# Mutating a nanobody against pilin

The target is pilin from Gammaproteobacteria: MAKSQVSRAVSESGSLKTVIEDCLNNGKTTVGEAAGECAIGATGSNILDGAAQSGETLAAGTGVPQVTLANTGAATIVATFGNSASTALKSTPTTVTWTRTTDGTWTCESTAAEKYNSSACPAA

The starting nanobody, numbered sequentially rather than by an antibody scheme, is: QVQLQESGGGLVQAGGSLRLSCAASGRTSKLKAMGWFRQAPGKEREFVATINLVIDVTYYTDSVKGRFTISRDNAKNTVYLQMNSLKPDDTAVYYCAAATTMYPDYYPPEDYDYWGQGTQVTVSS

Structure prediction before any mutation:
């Protein structure tokens, strides 16, 4: 069901906020696996597309949200529906995005149809 | 619904500089990124530079790093490509592109929903 999958994507991508906060607090503003870079460590999801960003091995048929960090402290987490997600979420590119402001506030938006969105992540 | 207009192309000697501009008009409030691609005769269109308009992160292809700088105006509807230390290999038609979807990076041309008509940059030796 597309509505429950949107809720899953919000939760799965939102779980990465903690590692991003840790990275930014330690001055790490580049995602990667090298020393001094932010290792995301995301677990593969069967409803998302996206390659590992910091050397994680992902199970076949899974993807991870994609994290971008700015040296200002701003950041985004972009979850793109794919793999076993509902056709309703894949017929056009559909994403859930968390955005961190430079002040540390996180907001969420979704490009999924309004009827599939939770109140925590309204339509973009 | 978004129109892109490039300007600033022209002929310049090797080692010279040009500044390209791309003005977006129409329904620009939902743009998430704007960037530049280029295409030389007989070659595929290739990524040059993009700026994420939401968090101002910039991306560059390796061959232009240190020479080209992408920036934007305060209204986030015009982007600039400052091209310094130009080489004959930079000769191409430069296309502005814009995306309305948030992506982790913007290297593939498929990520962009709108394209300009292109502006010619010619670098003589």

Every structure and binding outcome here comes from computation, and none has been measured.

## V54->S, I55->H and T101->H

Do V54->S, I55->H and T101->H together improve, impair or maintain binding?

Prediction: They likely impair it severely.

In the starting binder, I55 in CDR2 rests against pilin's T68, A74, A75 and T76, while V54 and T101 only graze pilin's T99 and T95, respectively. The candidate has no reliable modelled pose, and the three mutations cannot be judged separately. The starting design remains the incumbent, our best so far.

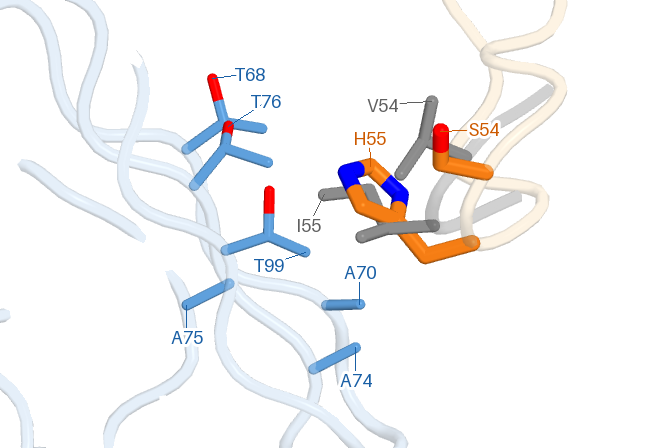
I55->H and V54->S are overlaid on the earlier pose near pilin's T68, A74, T76 and T99, with old side chains gray, new ones orange and target residues blue. Dashes in these pictures mark polar contacts in a single prediction; only those that persist from model to model count as bonds in the text.

## V57->H

What happens to binding in the V57->H candidate?

Prediction: It likely drops sharply.

The binder's V57, also in CDR2, lies against pilin's strand residues T68 and A70. With histidine, no dependable complex emerges. A compact, nonpolar side chain plausibly suits these small neighbours better than a polar ring does.

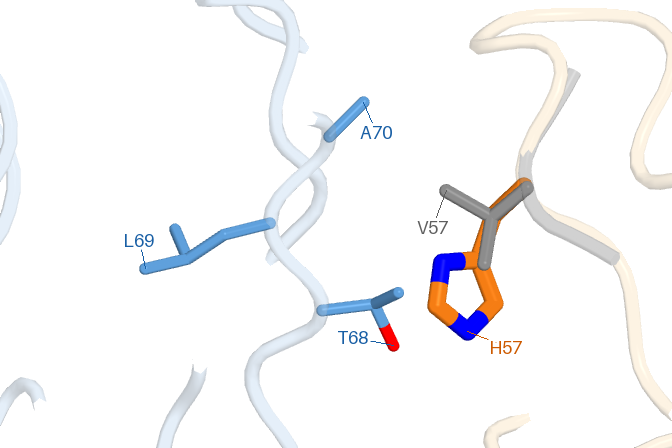
V57->H is shown beside pilin's T68, L69 and A70.

## I55->F

Suppose we try I55->F in the binder. Is it worth it?

Prediction: Probably not; binding is expected to fall steeply.

Phenylalanine keeps the position hydrophobic, yet the candidate cannot be placed on the target with confidence. Isoleucine's fit against pilin's T68 and A74 through T76 may therefore depend on shape as well as hydrophobicity.

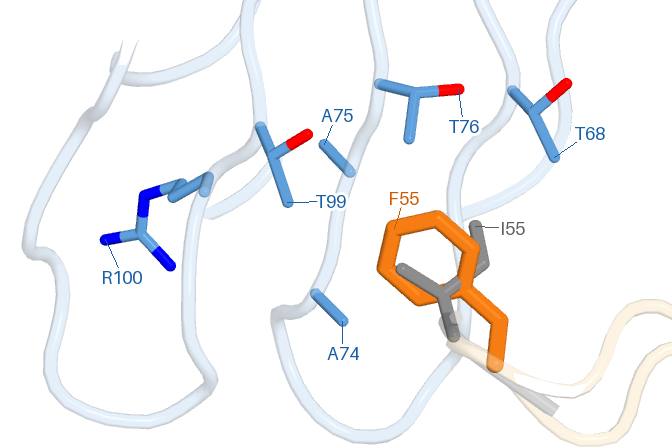
I55->F is shown with pilin's T68, A74, A75 and T76.

## D111->Y

After the D111->Y mutation, does binding go down?

Prediction: No, it is expected to go up instead.

Neither aspartate nor tyrosine at this CDR3 position touches pilin consistently, so direct contacts do not explain the gain. Trading a negative charge for an aromatic ring might alter how the loop settles. This candidate becomes the incumbent, and Y111 carries forward.

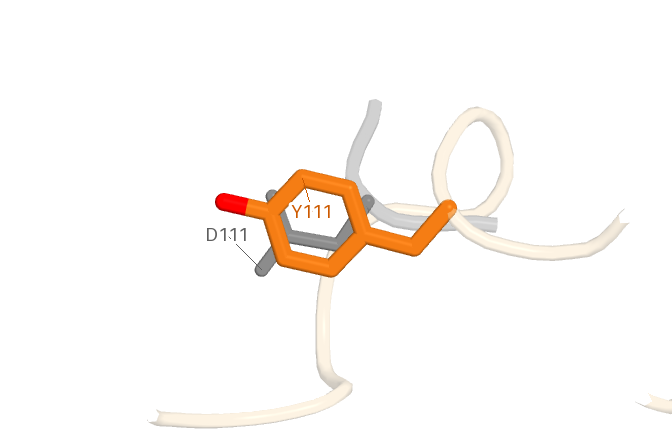
D111->Y is shown with no pilin residue near enough to draw.

## P104->A

Would you expect P104->A to improve, impair or maintain binding?

Prediction: It likely maintains it.

In the incumbent's CDR3, P104 leans on pilin's Q66 and V78. Alanine keeps only Q66, suggesting that the proline ring and its V78 contact are dispensable. With no clear gain, the incumbent keeps proline.

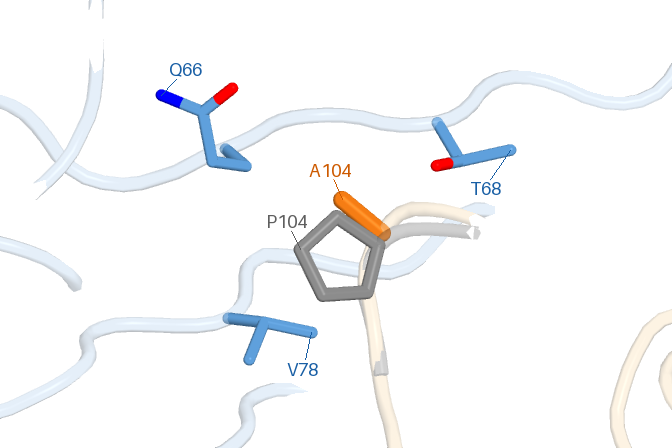
P104->A is shown near pilin's Q66, T68 and V78.

## V54->A

What does V54->A do to binding?

Prediction: Binding likely stays put.

Valine and alanine both just brush pilin's T99, so shortening this CDR2 side chain probably removes little useful contact. The incumbent is unchanged.

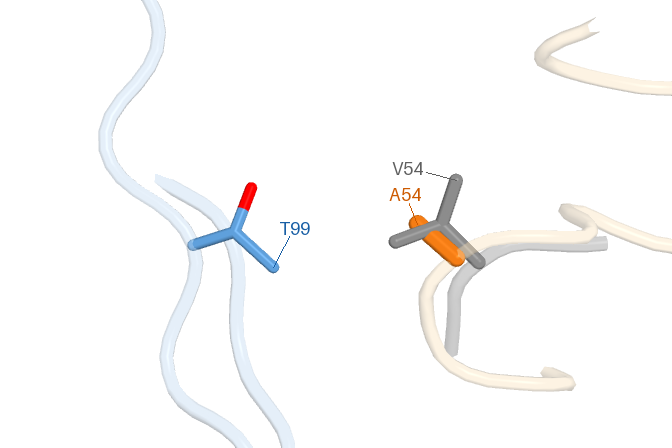
V54->A is shown next to pilin's T99.

## V57->H, M102->H and P104->A

Consider V57->H, M102->H and P104->A together. Are they worth making?

Prediction: Probably not; a large loss of binding is expected.

The binder's H57 keeps pilin's T68 and hydrogen-bonds to the L69 backbone, but loses A70. In CDR3, H102 meets pilin's V78 and T97, where methionine meets T76 and T97, and A104 again gives up V78. V57->H is a suspect because it does so poorly alone, though the others may contribute. The incumbent stands.

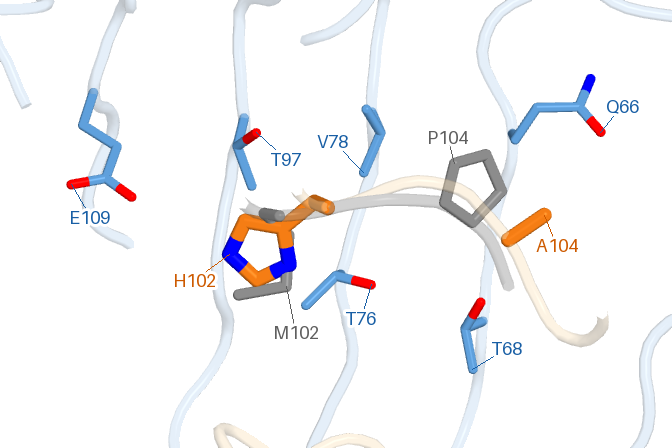
M102->H and P104->A are shown among pilin's Q66, T76, V78 and T97.

## P104->G

Does binding go down after P104->G?

Prediction: Yes, it likely does.

Proline's packing against pilin's Q66 and V78 gives way to glancing contact with Q66 and T68. Elsewhere, the binder's D105 gains a hydrogen bond to pilin's T68 and its Y111 reaches pilin's P93, but its M102 loses pilin's T97. Since alanine is tolerated, glycine may offer too little surface or too much flexibility. Proline stays.

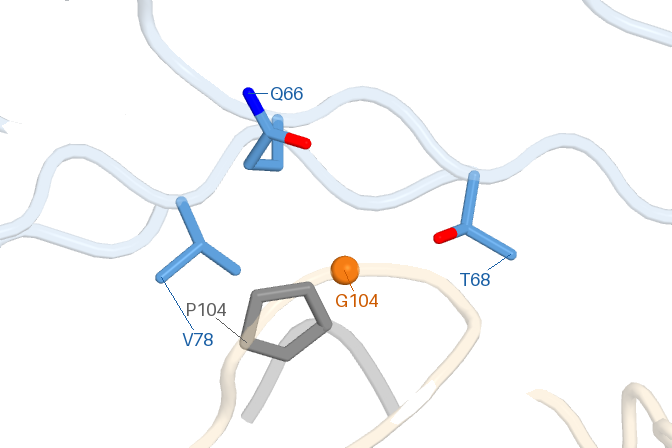
P104->G is shown beside pilin's Q66, T68 and V78.

## I55->V, Y59->K and P104->D

Will I55->V, Y59->K and P104->D improve, impair or maintain binding?

Prediction: They likely impair it.

The binder's shorter V55 holds pilin's A74 and A75 but loses T68 and T76. Its K59 lacks tyrosine's faint contact with pilin's T68, while its D104 still meets pilin's Q66 and V78. Reduced packing could explain the decline, as could the new charges. None of these mutations is kept.

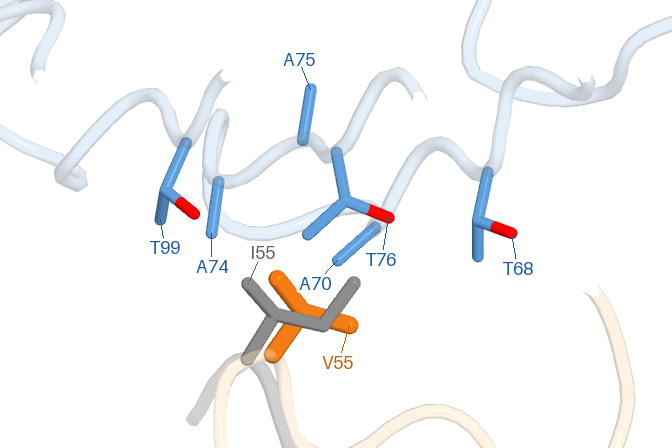
I55->V is shown with pilin's T68, A74, A75 and T76.

## I55->W

What happens to binding with I55->W?

Prediction: It likely goes far down.

Isoleucine sits against pilin's alanines and threonines, whereas tryptophan yields no trustworthy bound arrangement. As with phenylalanine, the rigid aromatic side chain seems too bulky for this patch.

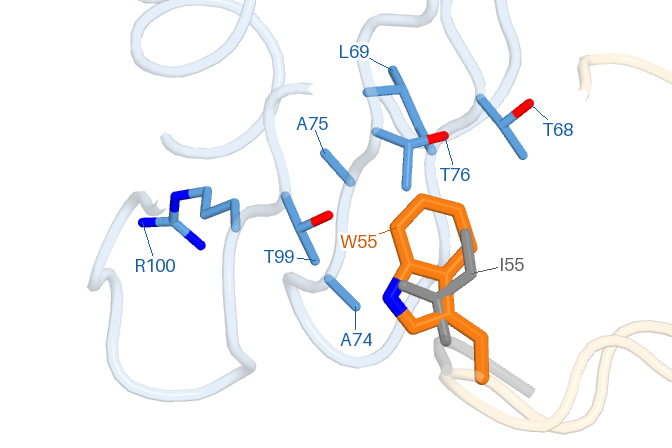
I55->W is shown near pilin's T68, A74, T76 and R100.

## I55->K, Y59->E and P104->H

How about I55->K, Y59->E and P104->H? Are they worth a try?

Prediction: Probably not; computed binding falls a long way.

In the incumbent, I55 covers pilin's patch around A74, Y59 skims pilin's T68, and P104 meets pilin's Q66 and V78. The candidate's placement is too uncertain to read new contacts. Burying lysine's charge could be costly, but that effect is not isolated. The incumbent holds.

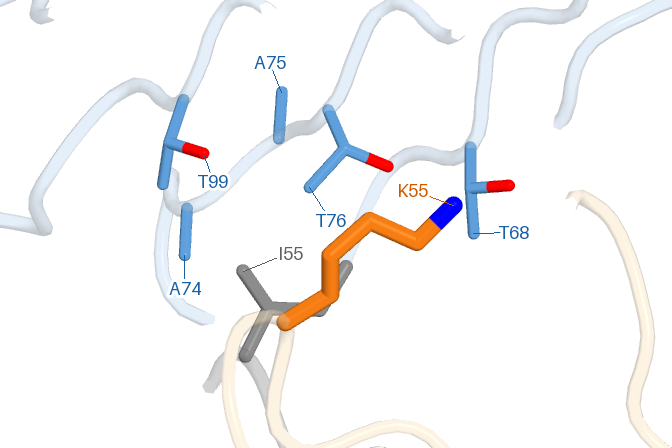
I55->K is overlaid on the earlier pose beside pilin's T68, A74, A75 and T76.

## I55->H

With I55->H alone, does binding go down?

Prediction: Yes, it is expected to drop greatly.

Without isoleucine against pilin's T68 and A74 through T76, no convincing pose is found. This mutation could thus account for the first candidate's result, although it does not clear the other mutations made there.

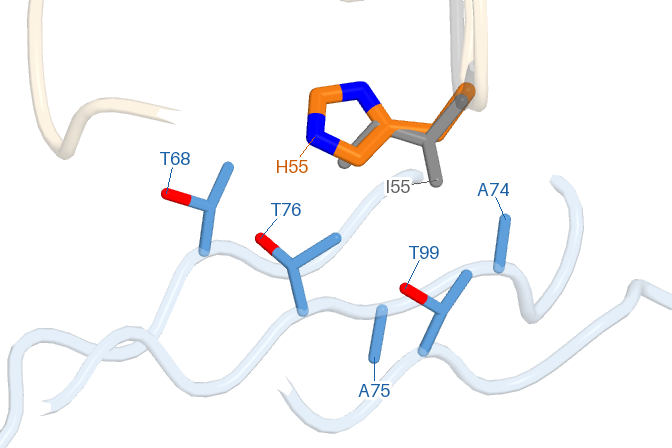
I55->H is shown with pilin's T68, A74, A75, T76 and T99.

## I55->L, V57->W and T101->A

What is your estimate for I55->L, V57->W and T101->A: improved, impaired or maintained binding?

Prediction: Likely impaired, and badly.

The binder's L55 keeps isoleucine's partners, its W57 retains pilin's T68 but loses A70, and its residue 101 shifts a light contact from pilin's T95 to T111. The binder's M102 gains a backbone hydrogen bond with pilin's T95, while its Y103 and Y111 settle against pilin's T95 and P93. Added contacts evidently guarantee nothing. Bulk at position 57 is a plausible but unproven cause, and the incumbent remains.

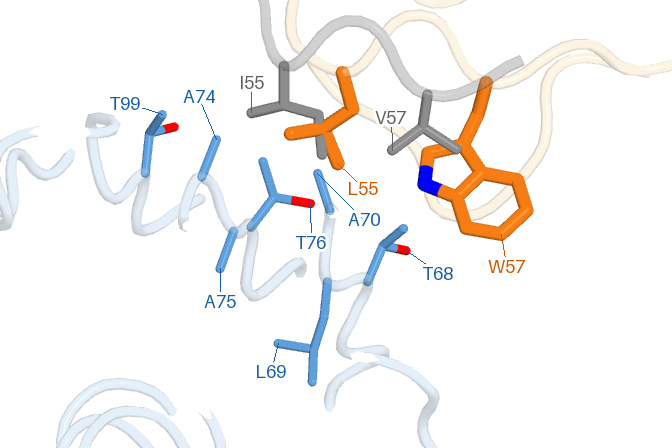
I55->L and V57->W are shown near pilin's T68, A70, A74 and T76.

## K32->L

Where does binding go with K32->L?

Prediction: It likely falls heavily.

K32 in the binder's CDR1 forms a salt bridge with pilin's E109. Uncharged leucine makes no lasting contact with the target, and the binder's M102 also loses pilin's T76. The charge pair appears to be an anchor, and lysine stays.

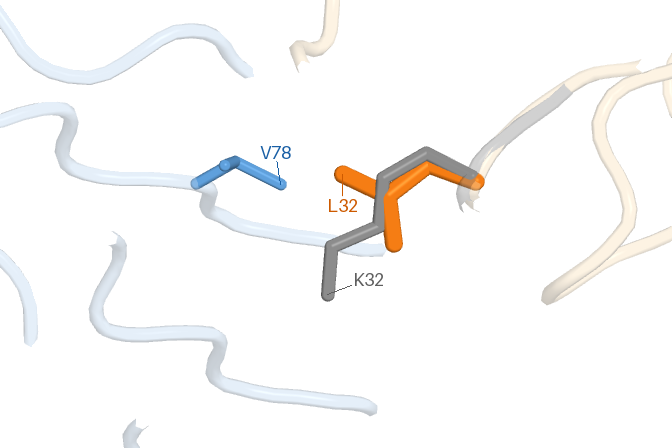
K32->L is shown with pilin's V78, the old binder overlaid on the new pose.

## V54->A, T101->A and M102->H

Suppose we combine V54->A, T101->A and M102->H. Is it worth it?

Prediction: Probably, yes. A gain in binding is expected.

The binder's A54 still grazes pilin's T99, and its A101 brushes pilin's T111 in place of T95. Its H102 keeps pilin's T97, gives up T76 and adds a backbone hydrogen bond with T95, which may help seat CDR3 against that strand. V54->A is neutral alone and the other mutations are never tested singly, so the credit belongs to the combination. It becomes the incumbent.

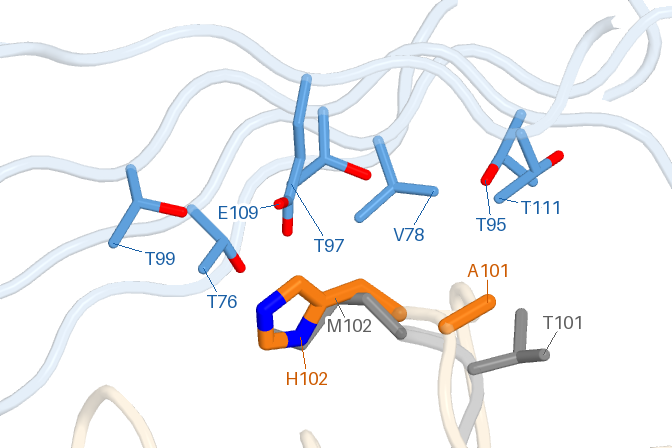
M102->H and T101->A are shown among pilin's T76, T95, T97 and T111.

## What does this pilin want from a binder?

The best design overall carries V54->A, T101->A, M102->H and D111->Y. It has a confidently modelled interface and is predicted to bind far better than the starting nanobody.

Its sequence is: QVQLQESGGGLVQAGGSLRLSCAASGRTSKLKAMGWFRQAPGKEREFVATINLAIDVTYYTDSVKGRFTISRDNAKNTVYLQMNSLKPDDTAVYYCAAATAHYPDYYPPEYYDYWGQGTQVTVSS

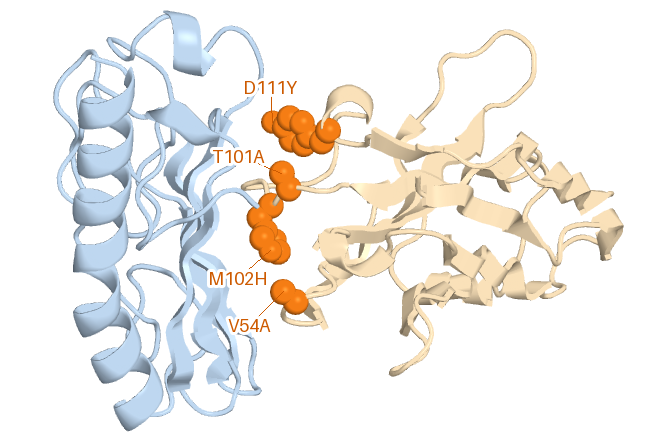
The whole final complex shows pilin in pale blue and the binder in pale orange, with side chains that differ from the start as orange spheres.

The predictions favor a positive charge at binder position 32, opposite pilin's E109. In CDR2 they favor branched aliphatic side chains, with I55 against pilin's T68 and A74 through T76, and V57 against pilin's T68 and A70.

In CDR3, the favored arrangement places H102 at pilin's T95 and T97, Y103 on pilin's T95, P104 on pilin's Q66 and V78, and Y111 on pilin's P93. Tyrosine at 111 helps by itself, whereas H102 is supported only alongside A54 and A101. Binder positions 54 and 104 tolerate alanine.

The predictions argue against aromatic rings, including histidine, at binder positions 55 and 57, against glycine at 104, and against giving up the K32 salt bridge.